# Exploring an antibody interface with an acyl carrier protein

The surface this antibody covers belongs to an acyl carrier protein from Streptomycetaceae. It consists of a helix near the C-terminus, where polar, charged and hydrophobic side chains sit together, the tail that follows, and a neighbouring stretch near the N-terminus.

Target sequence: MTDQQQPAPAIHPRLRDLLVHELRIEPDALNPTSTLAAIGLDSLAEVELSVLLTEEFGTPVTEDQITGLHTLENLNRFFISTSQEG

Starting antibody Fv: VH: EVQLVESGGGLVKPGGSLRLSCAASGYTFEDYHIHWVRQAPGKGLEWIGYIWLLANLIHYNEKFKTRFTISVDKAKNSAYLQMNSLRAEDTAVYYCTRDIGYSGALEYWGQGTLVTVSS VL: DIQMTQSPSSLSASVGDRVTITCRASEDIYDYLAWYQQKPGKVPKLLIYDASTLQTGVPSRFSGTGSGTDYTLTISSLQPEDVATYFCQQGVSRSTTFGQGTKLEIK

Folding the sequences together gives this model.
Amino acid sequence: MTDQQQPAPAIHPRLRDLLVHELRIEPDALNPTSTLAAIGLDSLAEVELSVLLTEEFGTPVTEDQITGLHTLENLNRFFISTSQEG
Amino acid sequence: EVQLVESGGGLVKPGGSLRLSCAASGYTFEDYHIHWVRQAPGKGLEWIGYIWLLANLIHYNEKFKTRFTISVDKAKNSAYLQMNSLRAEDTAVYYCTRDIGYSGALEYWGQGTLVTVSS
Amino acid sequence: DIQMTQSPSSLSASVGDRVTITCRASEDIYDYLAWYQQKPGKVPKLLIYDASTLQTGVPSRFSGTGSGTDYTLTISSLQPEDVATYFCQQGVSRSTTFGQGTKLEIK
């Protein structure tokens, strides 16, 4: 239960789009503090995400990097930290 | 209590090199970005780069990429900024900062260390 | 790079005045916007993150609003200790950037 006076930023819209449309993650599961497993990112989905992110960023993203992030909020931060300028 | 303490600033001649240190304490070092930010006297804030050990990422402002290198010593909970080929315009106070995590905001700042580049 | 433009570059105001400082991003930053206060001779201090969330320990006279490319820092009733330079910062891209700063003085 989140504090209504302390909102957190939404998951980056492009990352949300990849998770929902390409990986078919349930939108209602995208709680920032949830583990990647809890939102539905199984091992196959993590491999698929690594391919999608590699294509998105133009640099290699490995499944091991994604697995090591543990939570959706870290995945979001990783997306931002790996994205191209602009 | 989270603390960041910079050291290693000083006077250096143009073309010289200097290594700044940032000793971090009070949190799990690899979980957050450590950034380097500088401020020339009377000027604004200029981001240099960061390192994030959890994701094994280092990223630089393109302006500094060829002359500055960020590194860490995890055993000492310390980050370093190696600065080479220094120029007069590199004269500034250099800060290390830790982000808040997911939002990219810079929550904790060290006291800063002054680097002066002059003949 | 996402460019952050602050307005005004400087201002003077009286104690008790409502003060607003604006920050415009060159593209949408999705509320990944922070405000910093730097008092003379001191290090920067985080005031607001996520565009509108007040950092712990920051007085409630400070508030942040905005979305998209346009963001505003407001001080509802200026106090003498608010003399500082204020910076905005975007955290939406891997190369974070700051606005040029707004110097606030007391008349």

None of these antibodies has been made or assayed, so all structures and binding effects are computed predictions. Residues are numbered sequentially along each chain. Each candidate is built from and compared with the reference, the best design so far, beginning with the starting Fv.

## Heavy-chain tryptophan 52 to glutamate

What happens when an acid replaces this CDR-H2 aromatic?

Prediction: The substitution is expected to hurt badly. Heavy-chain Trp52 lies against Asn74, Arg77 and Phe78 of the target helix, whereas the glutamate candidate cannot be placed reliably. An acid could in principle pair with the arginine, but probably cannot replace the broad indole surface. Tryptophan stays.

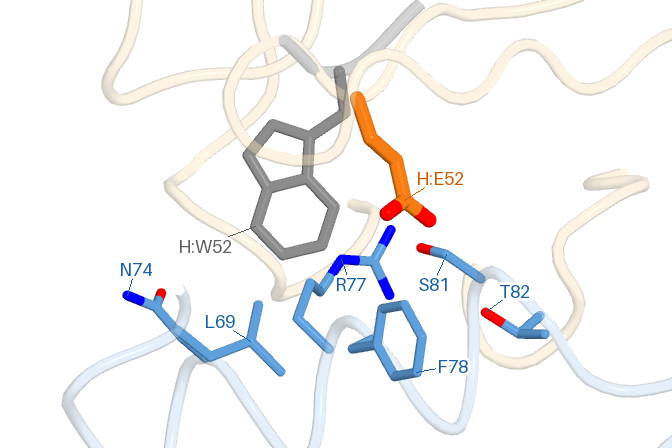
Heavy-chain tryptophan 52 (gray) to glutamate (orange), overlaid on the reference pose, with target residues including Asn74, Arg77 and Phe78 in blue. Each close-up shows one of several predicted models, with close polar atoms joined by dashes; some don't hold up in repeat predictions, and the text doesn't count them.

## Heavy-chain glycine 104 to glutamate and light-chain serine 95 to glutamine

How do longer polar side chains fare in CDR-H3 and CDR-L3?

Prediction: The pair is predicted to be harmful. Heavy-chain Gly104 has no steady target contact, while light-chain Ser95 hydrogen-bonds to target Glu85. The candidate's binding geometry is uncertain, and neither substitution can be blamed alone. Both are dropped.

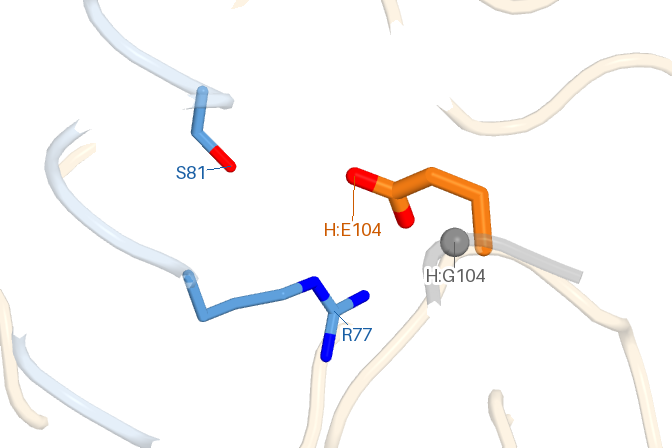
Heavy-chain glycine 104 to glutamate, with target Arg77 and Ser81.

## Light-chain tyrosine 32 to leucine

What does an aliphatic side chain do at this CDR-L1 position?

Prediction: Leucine is predicted to be very harmful. Light-chain Tyr32 touches target Pro9 and Ile80 and hydrogen-bonds to Asn76 and the Ala10 backbone. No dependable pose emerges with leucine, plausibly because its shorter side chain cannot form those bonds. The reference is unchanged.

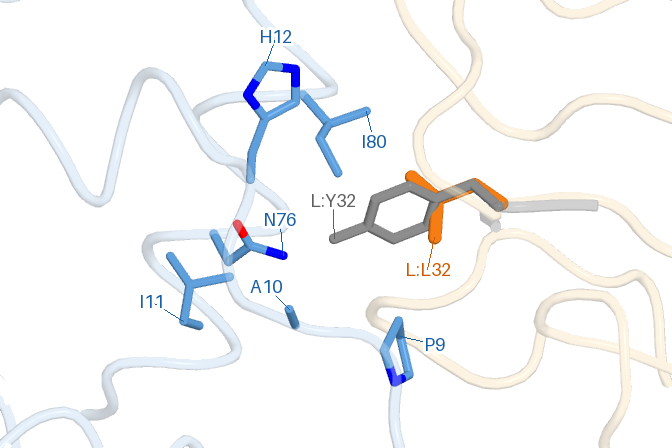
Light-chain tyrosine 32 to leucine, overlaid on the reference pose, with target Pro9, Ala10, Asn76 and Ile80.

## Heavy-chain tyrosine 102 to phenylalanine

What follows from removing this CDR-H3 hydroxyl?

Prediction: Removing it is expected to help. Heavy-chain Tyr102 rests only on target Pro9. Phenylalanine keeps that contact, adds target Ala10, Ile11, Pro32, Glu73 and Asn76, and hydrogen-bonds through its backbone to Glu73. With no hydroxyl to strip of water, the ring may settle more easily between the target's loop and helix. Light-chain Asp50 loses its packing against target Pro9, but the candidate becomes the reference.

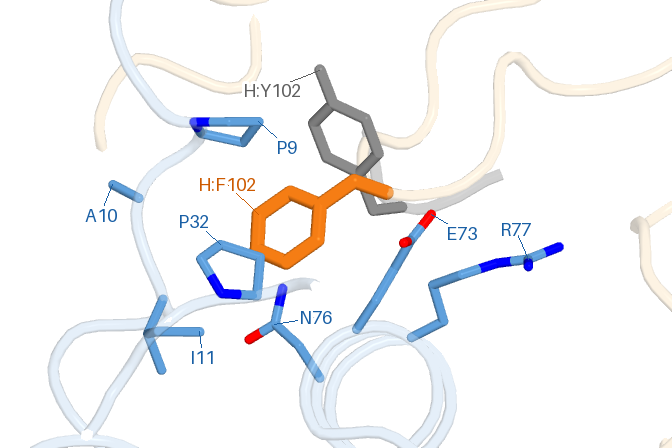
Heavy-chain tyrosine 102 to phenylalanine, with target Pro9, Ala10, Ile11, Pro32, Glu73 and Asn76.

## Heavy-chain serine 103 to asparagine

How does an amide fare at the next CDR-H3 position?

Prediction: Asparagine is expected to hurt severely. Heavy-chain Ser103 makes no consistent contact with the target, and the candidate has no trustworthy pose, so contacts do not explain the result. The loop's shape may depend on serine, which is retained.

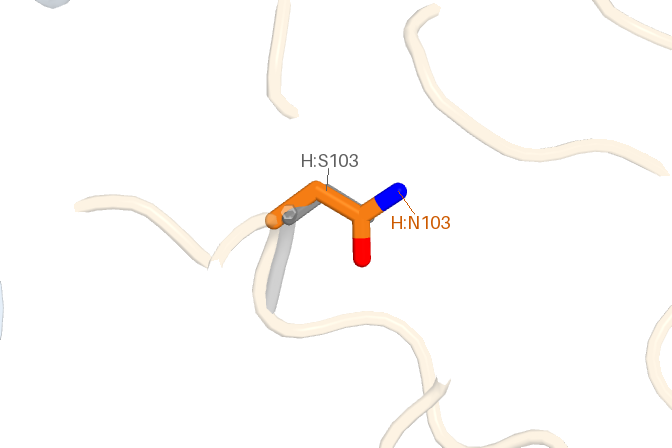
Heavy-chain serine 103 to asparagine, overlaid on the reference pose, with no target residue near enough to draw.

## Heavy-chain glycine 101 to tryptophan and light-chain leucine 54 to histidine

What comes of adding rings to CDR-H3 and CDR-L2?

Prediction: Together they are predicted to be very harmful. The heavy-chain Gly101 backbone hydrogen-bonds to target Arg77, while light-chain Leu54 has no stable target partner. The new complex is poorly defined. Tryptophan might crowd the helix, though its effect is not isolated. Neither substitution is kept.

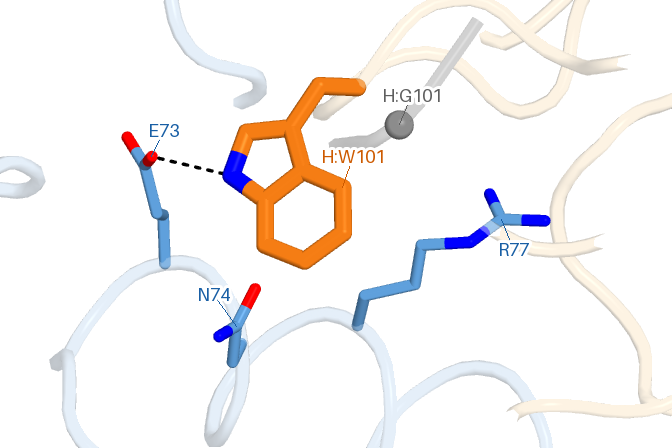
Heavy-chain glycine 101 to tryptophan, with target Glu73, Asn74 and Arg77.

## Heavy-chain histidine 33 to threonine and light-chain threonine 53 to histidine

What if CDR-H1 gives up a histidine and CDR-L2 receives one?

Prediction: This combination is expected to hurt greatly. Heavy-chain His33 leans on target Arg77 and hydrogen-bonds to it and Ser81, while light-chain Thr53 makes no lasting target contact. The candidate's placement is unresolved. Losing the ring beside the arginine is one possible cause, but either substitution could contribute. The reference stands.

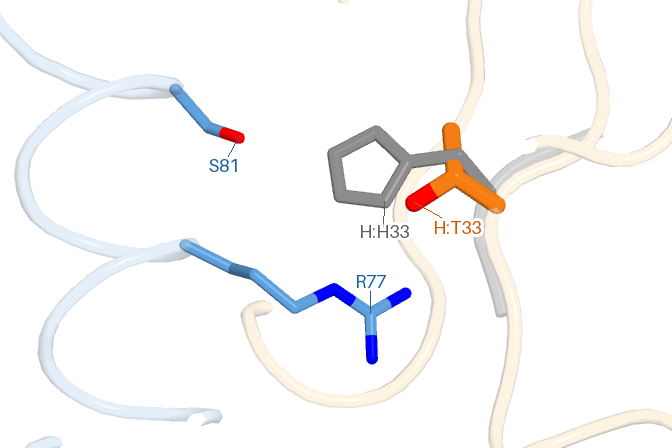
Heavy-chain histidine 33 to threonine, overlaid on the reference pose, with target Arg77 and Ser81.

## Light-chain serine 93 to tryptophan

How does CDR-L3 respond to a large aromatic?

Prediction: Tryptophan is predicted to be strongly harmful. Light-chain Ser93 hydrogen-bonds to Glu85 in the target's tail, and no convincing pose remains after the substitution. A small hydroxyl probably suits that acidic neighbour better than a bulky ring. Serine stays.

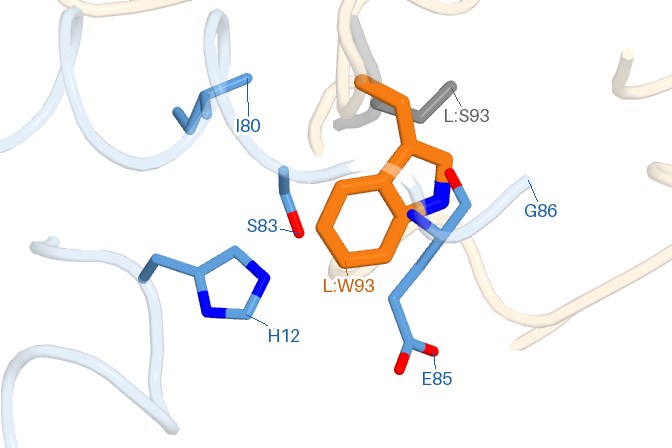
Light-chain serine 93 to tryptophan, with target His12, Ile80, Ser83 and Glu85.

## Light-chain tyrosine 30 to methionine

What happens when a flexible side chain replaces this CDR-L1 ring?

Prediction: The exchange is predicted to be harmless, with no clear gain. Both side chains lie against target His12 and Pro13, suggesting that this contact needs nonpolar surface more than a ring or hydroxyl. The reference keeps tyrosine.

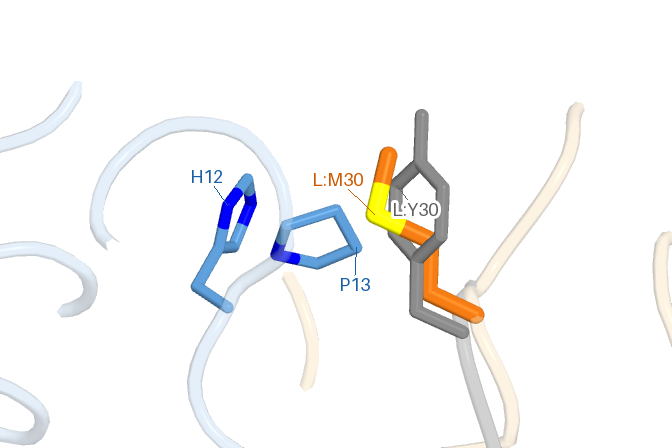
Light-chain tyrosine 30 to methionine, with target His12 and Pro13.

## Light-chain tyrosine 32 to lysine

What does a positive charge do here in CDR-L1?

Prediction: It is expected to hurt badly. Light-chain Tyr32 now contacts target His12 and Ile80 and hydrogen-bonds to Asn76 and the backbones of Ala10 and His12. The lysine candidate has no reliable placement. Lysine can donate hydrogen bonds, but probably lacks the rigid, flat shape this site favors. It is discarded.

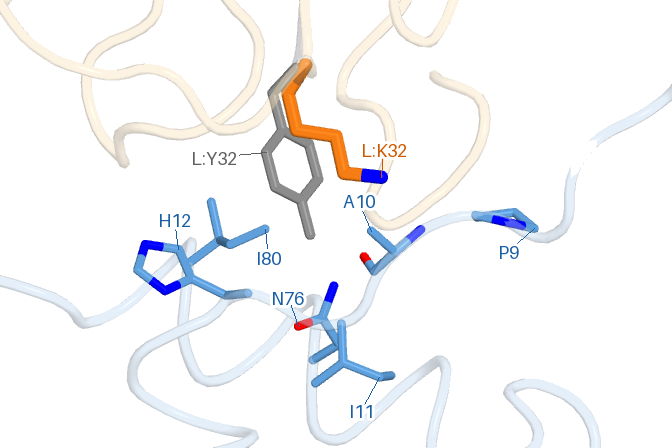
Light-chain tyrosine 32 to lysine, overlaid on the reference pose, with target Ala10, His12, Asn76 and Ile80.

## Light-chain tyrosine 32 to leucine, on the current reference

How does leucine fare with heavy-chain Phe102 present?

Prediction: Once again it is predicted to be very harmful. Leucine cannot reproduce the tyrosine's hydrogen bonds to target Ala10, His12 and Asn76, and the binding mode becomes uncertain. The heavy-chain phenylalanine apparently does not compensate, and tyrosine remains.

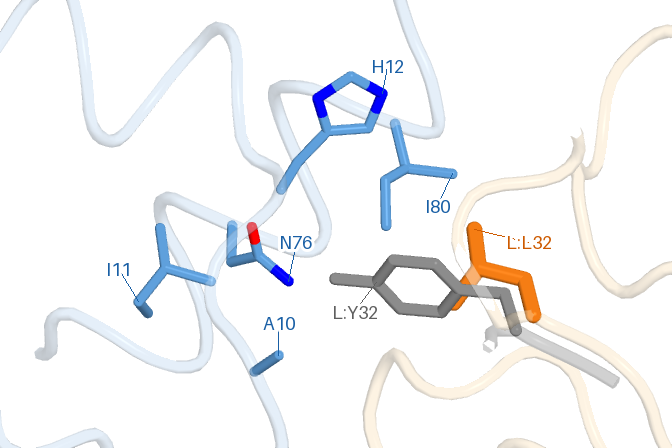
Light-chain tyrosine 32 to leucine, overlaid on the reference pose, with target Ala10, Ile11, His12, Asn76 and Ile80.

## Heavy-chain phenylalanine 102 to serine and light-chain tyrosine 32 to alanine

What if both aromatics become small residues?

Prediction: Shrinking both is expected to hurt severely. In the reference, each ring bridges the target's N-terminal loop and its helix, with contacts that include Ala10 and Asn76. Without them the antibody cannot be positioned with confidence. Lost packing is a likely cause, although the two effects cannot be separated. Both rings stay.

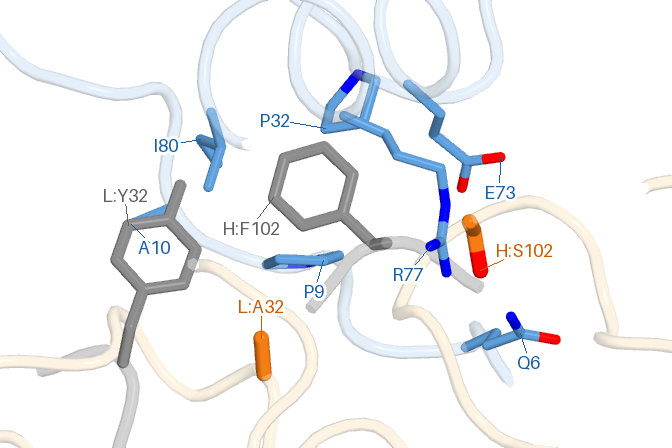
Heavy-chain phenylalanine 102 to serine and light-chain tyrosine 32 to alanine, with target Pro9, Ala10, Pro32, Glu73 and Ile80.

## Heavy-chain isoleucine 100 to serine and light-chain aspartate 50 to glutamate

What comes of a smaller CDR-H3 residue and a longer CDR-L2 acid?

Prediction: The pair is predicted to be helpful. Heavy-chain Ile100 has no steady target contact, and serine only grazes target Glu73. Light-chain Asp50 brushes target Pro9, while glutamate brushes Ala8 as well. Such faint contacts do not explain the gain or credit either substitution. Both enter the reference.

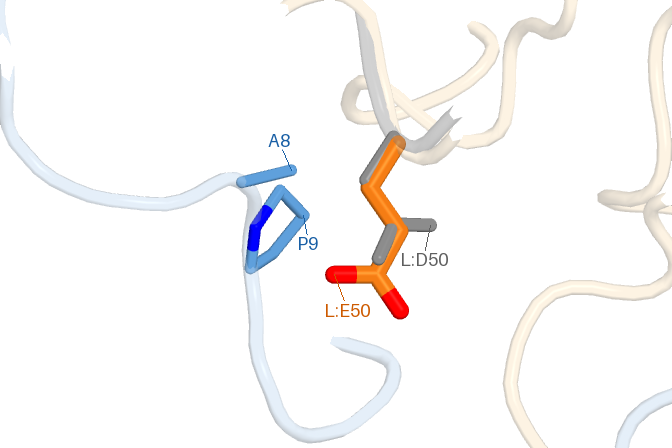
Light-chain aspartate 50 to glutamate, with target Ala8 and Pro9.

## Heavy-chain histidine 33 to phenylalanine

How does a nonpolar ring compare with a polar one in CDR-H1?

Prediction: Phenylalanine is expected to help. Heavy-chain His33 lies against target Arg77 and hydrogen-bonds to Ser81, whereas phenylalanine packs against both. That hydrogen bond disappears, as does one between light-chain Arg94 and target Gln84. Better packing over the helix may outweigh these losses. This candidate becomes the reference.

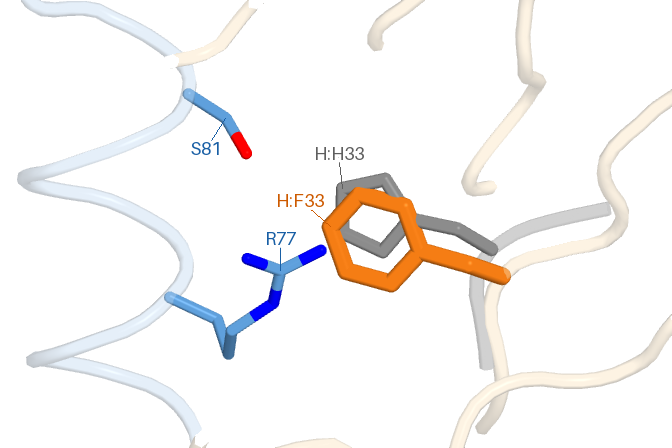
Heavy-chain histidine 33 to phenylalanine, with target Arg77 and Ser81.

## Light-chain glycine 91 to valine

What does a branched side chain do at this CDR-L3 position?

Prediction: Valine is predicted to be highly harmful. Both residues only skim target Arg77 and Ile80, so the contacts offer no explanation. Valine might strain the loop or crowd neighbouring antibody residues. Glycine is retained.

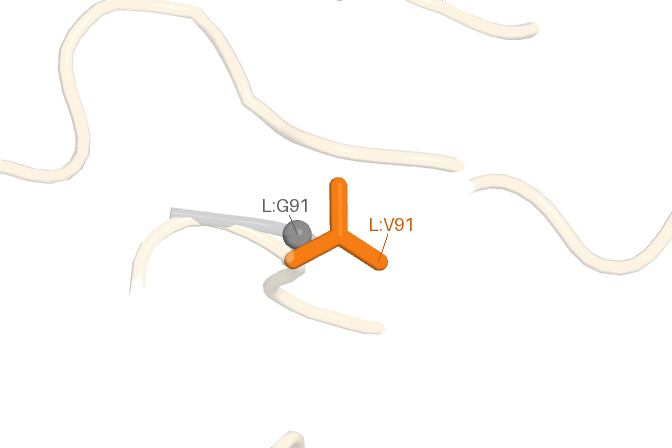
Light-chain glycine 91 to valine, with no target residue near enough to draw.

## Heavy-chain phenylalanine 102 to tyrosine

What happens when the hydroxyl returns to CDR-H3?

Prediction: Restoring it is expected to hurt greatly. Heavy-chain Phe102 nestles among target Ala10, Ile11, Pro32, Leu72, Glu73 and Asn76, and its backbone hydrogen-bonds to Asn76. Tyrosine keeps only the packing against Glu73. This supports the inference that the largely nonpolar site accommodates a hydroxyl poorly. Phenylalanine stays.

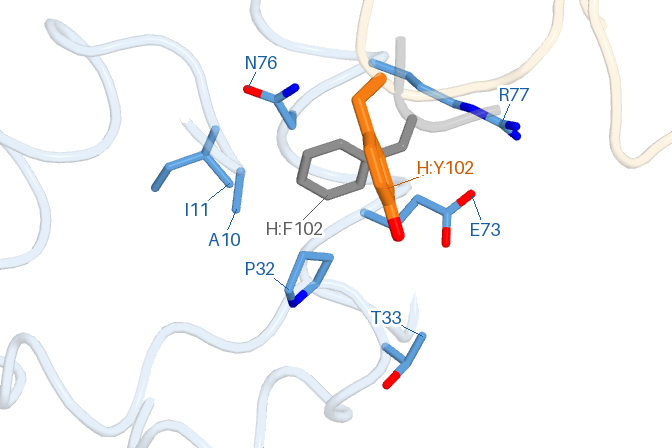
Heavy-chain phenylalanine 102 to tyrosine, with target Ala10, Ile11, Pro32, Glu73 and Asn76.

## The resulting design

The best design overall carries heavy-chain histidine 33 to phenylalanine, isoleucine 100 to serine and tyrosine 102 to phenylalanine, plus light-chain aspartate 50 to glutamate. It is predicted to be far better than the starting Fv, with moderate confidence in the modelled interface.

Final antibody Fv: VH: EVQLVESGGGLVKPGGSLRLSCAASGYTFEDYFIHWVRQAPGKGLEWIGYIWLLANLIHYNEKFKTRFTISVDKAKNSAYLQMNSLRAEDTAVYYCTRDSGFSGALEYWGQGTLVTVSS VL: DIQMTQSPSSLSASVGDRVTITCRASEDIYDYLAWYQQKPGKVPKLLIYEASTLQTGVPSRFSGTGSGTDYTLTISSLQPEDVATYFCQQGVSRSTTFGQGTKLEIK

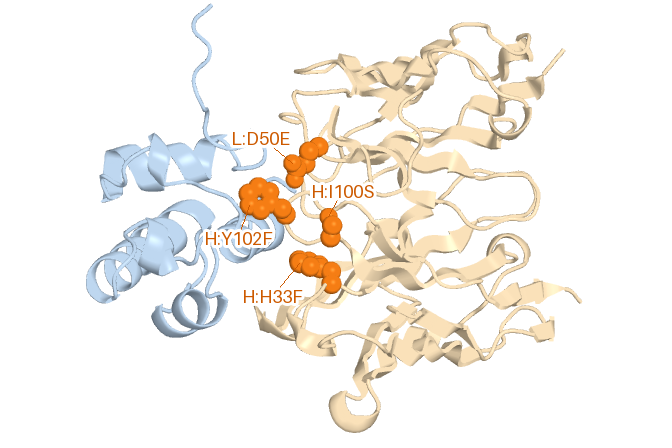
The whole final complex, with the target pale blue, the antibody pale orange and the side chains that differ from the start as orange spheres.

## What this target wants from a binder

The predictions favor aromatic cover over the target helix. Heavy-chain Trp52 and Phe33 both meet target Arg77 and extend to Phe78 and Ser81, respectively. Heavy-chain Asp99 forms a salt bridge with that arginine, heavy-chain Ala55 and Leu57 touch target Phe78, and heavy-chain Tyr50 and light-chain Arg94 contact target Ser81, though no candidate varies these supporting positions.

Between the target's helix and N-terminal loop, the predictions favor two different rings: a nonpolar phenylalanine at heavy-chain 102 and a hydrogen-bonding tyrosine at light-chain 32. Light-chain 30 accepts tyrosine or methionine, and heavy-chain Ser100 and light-chain Glu50 are favored as a pair.

They argue against glutamate at heavy-chain 52, tyrosine at heavy-chain 102, and leucine or lysine at light-chain 32. They also favor leaving heavy-chain Ser103 and light-chain Gly91 and Ser93 small. The same may hold for heavy-chain Gly101 and Gly104, which change only in paired substitutions. In these loops, even a residue with little target contact can be costly to enlarge.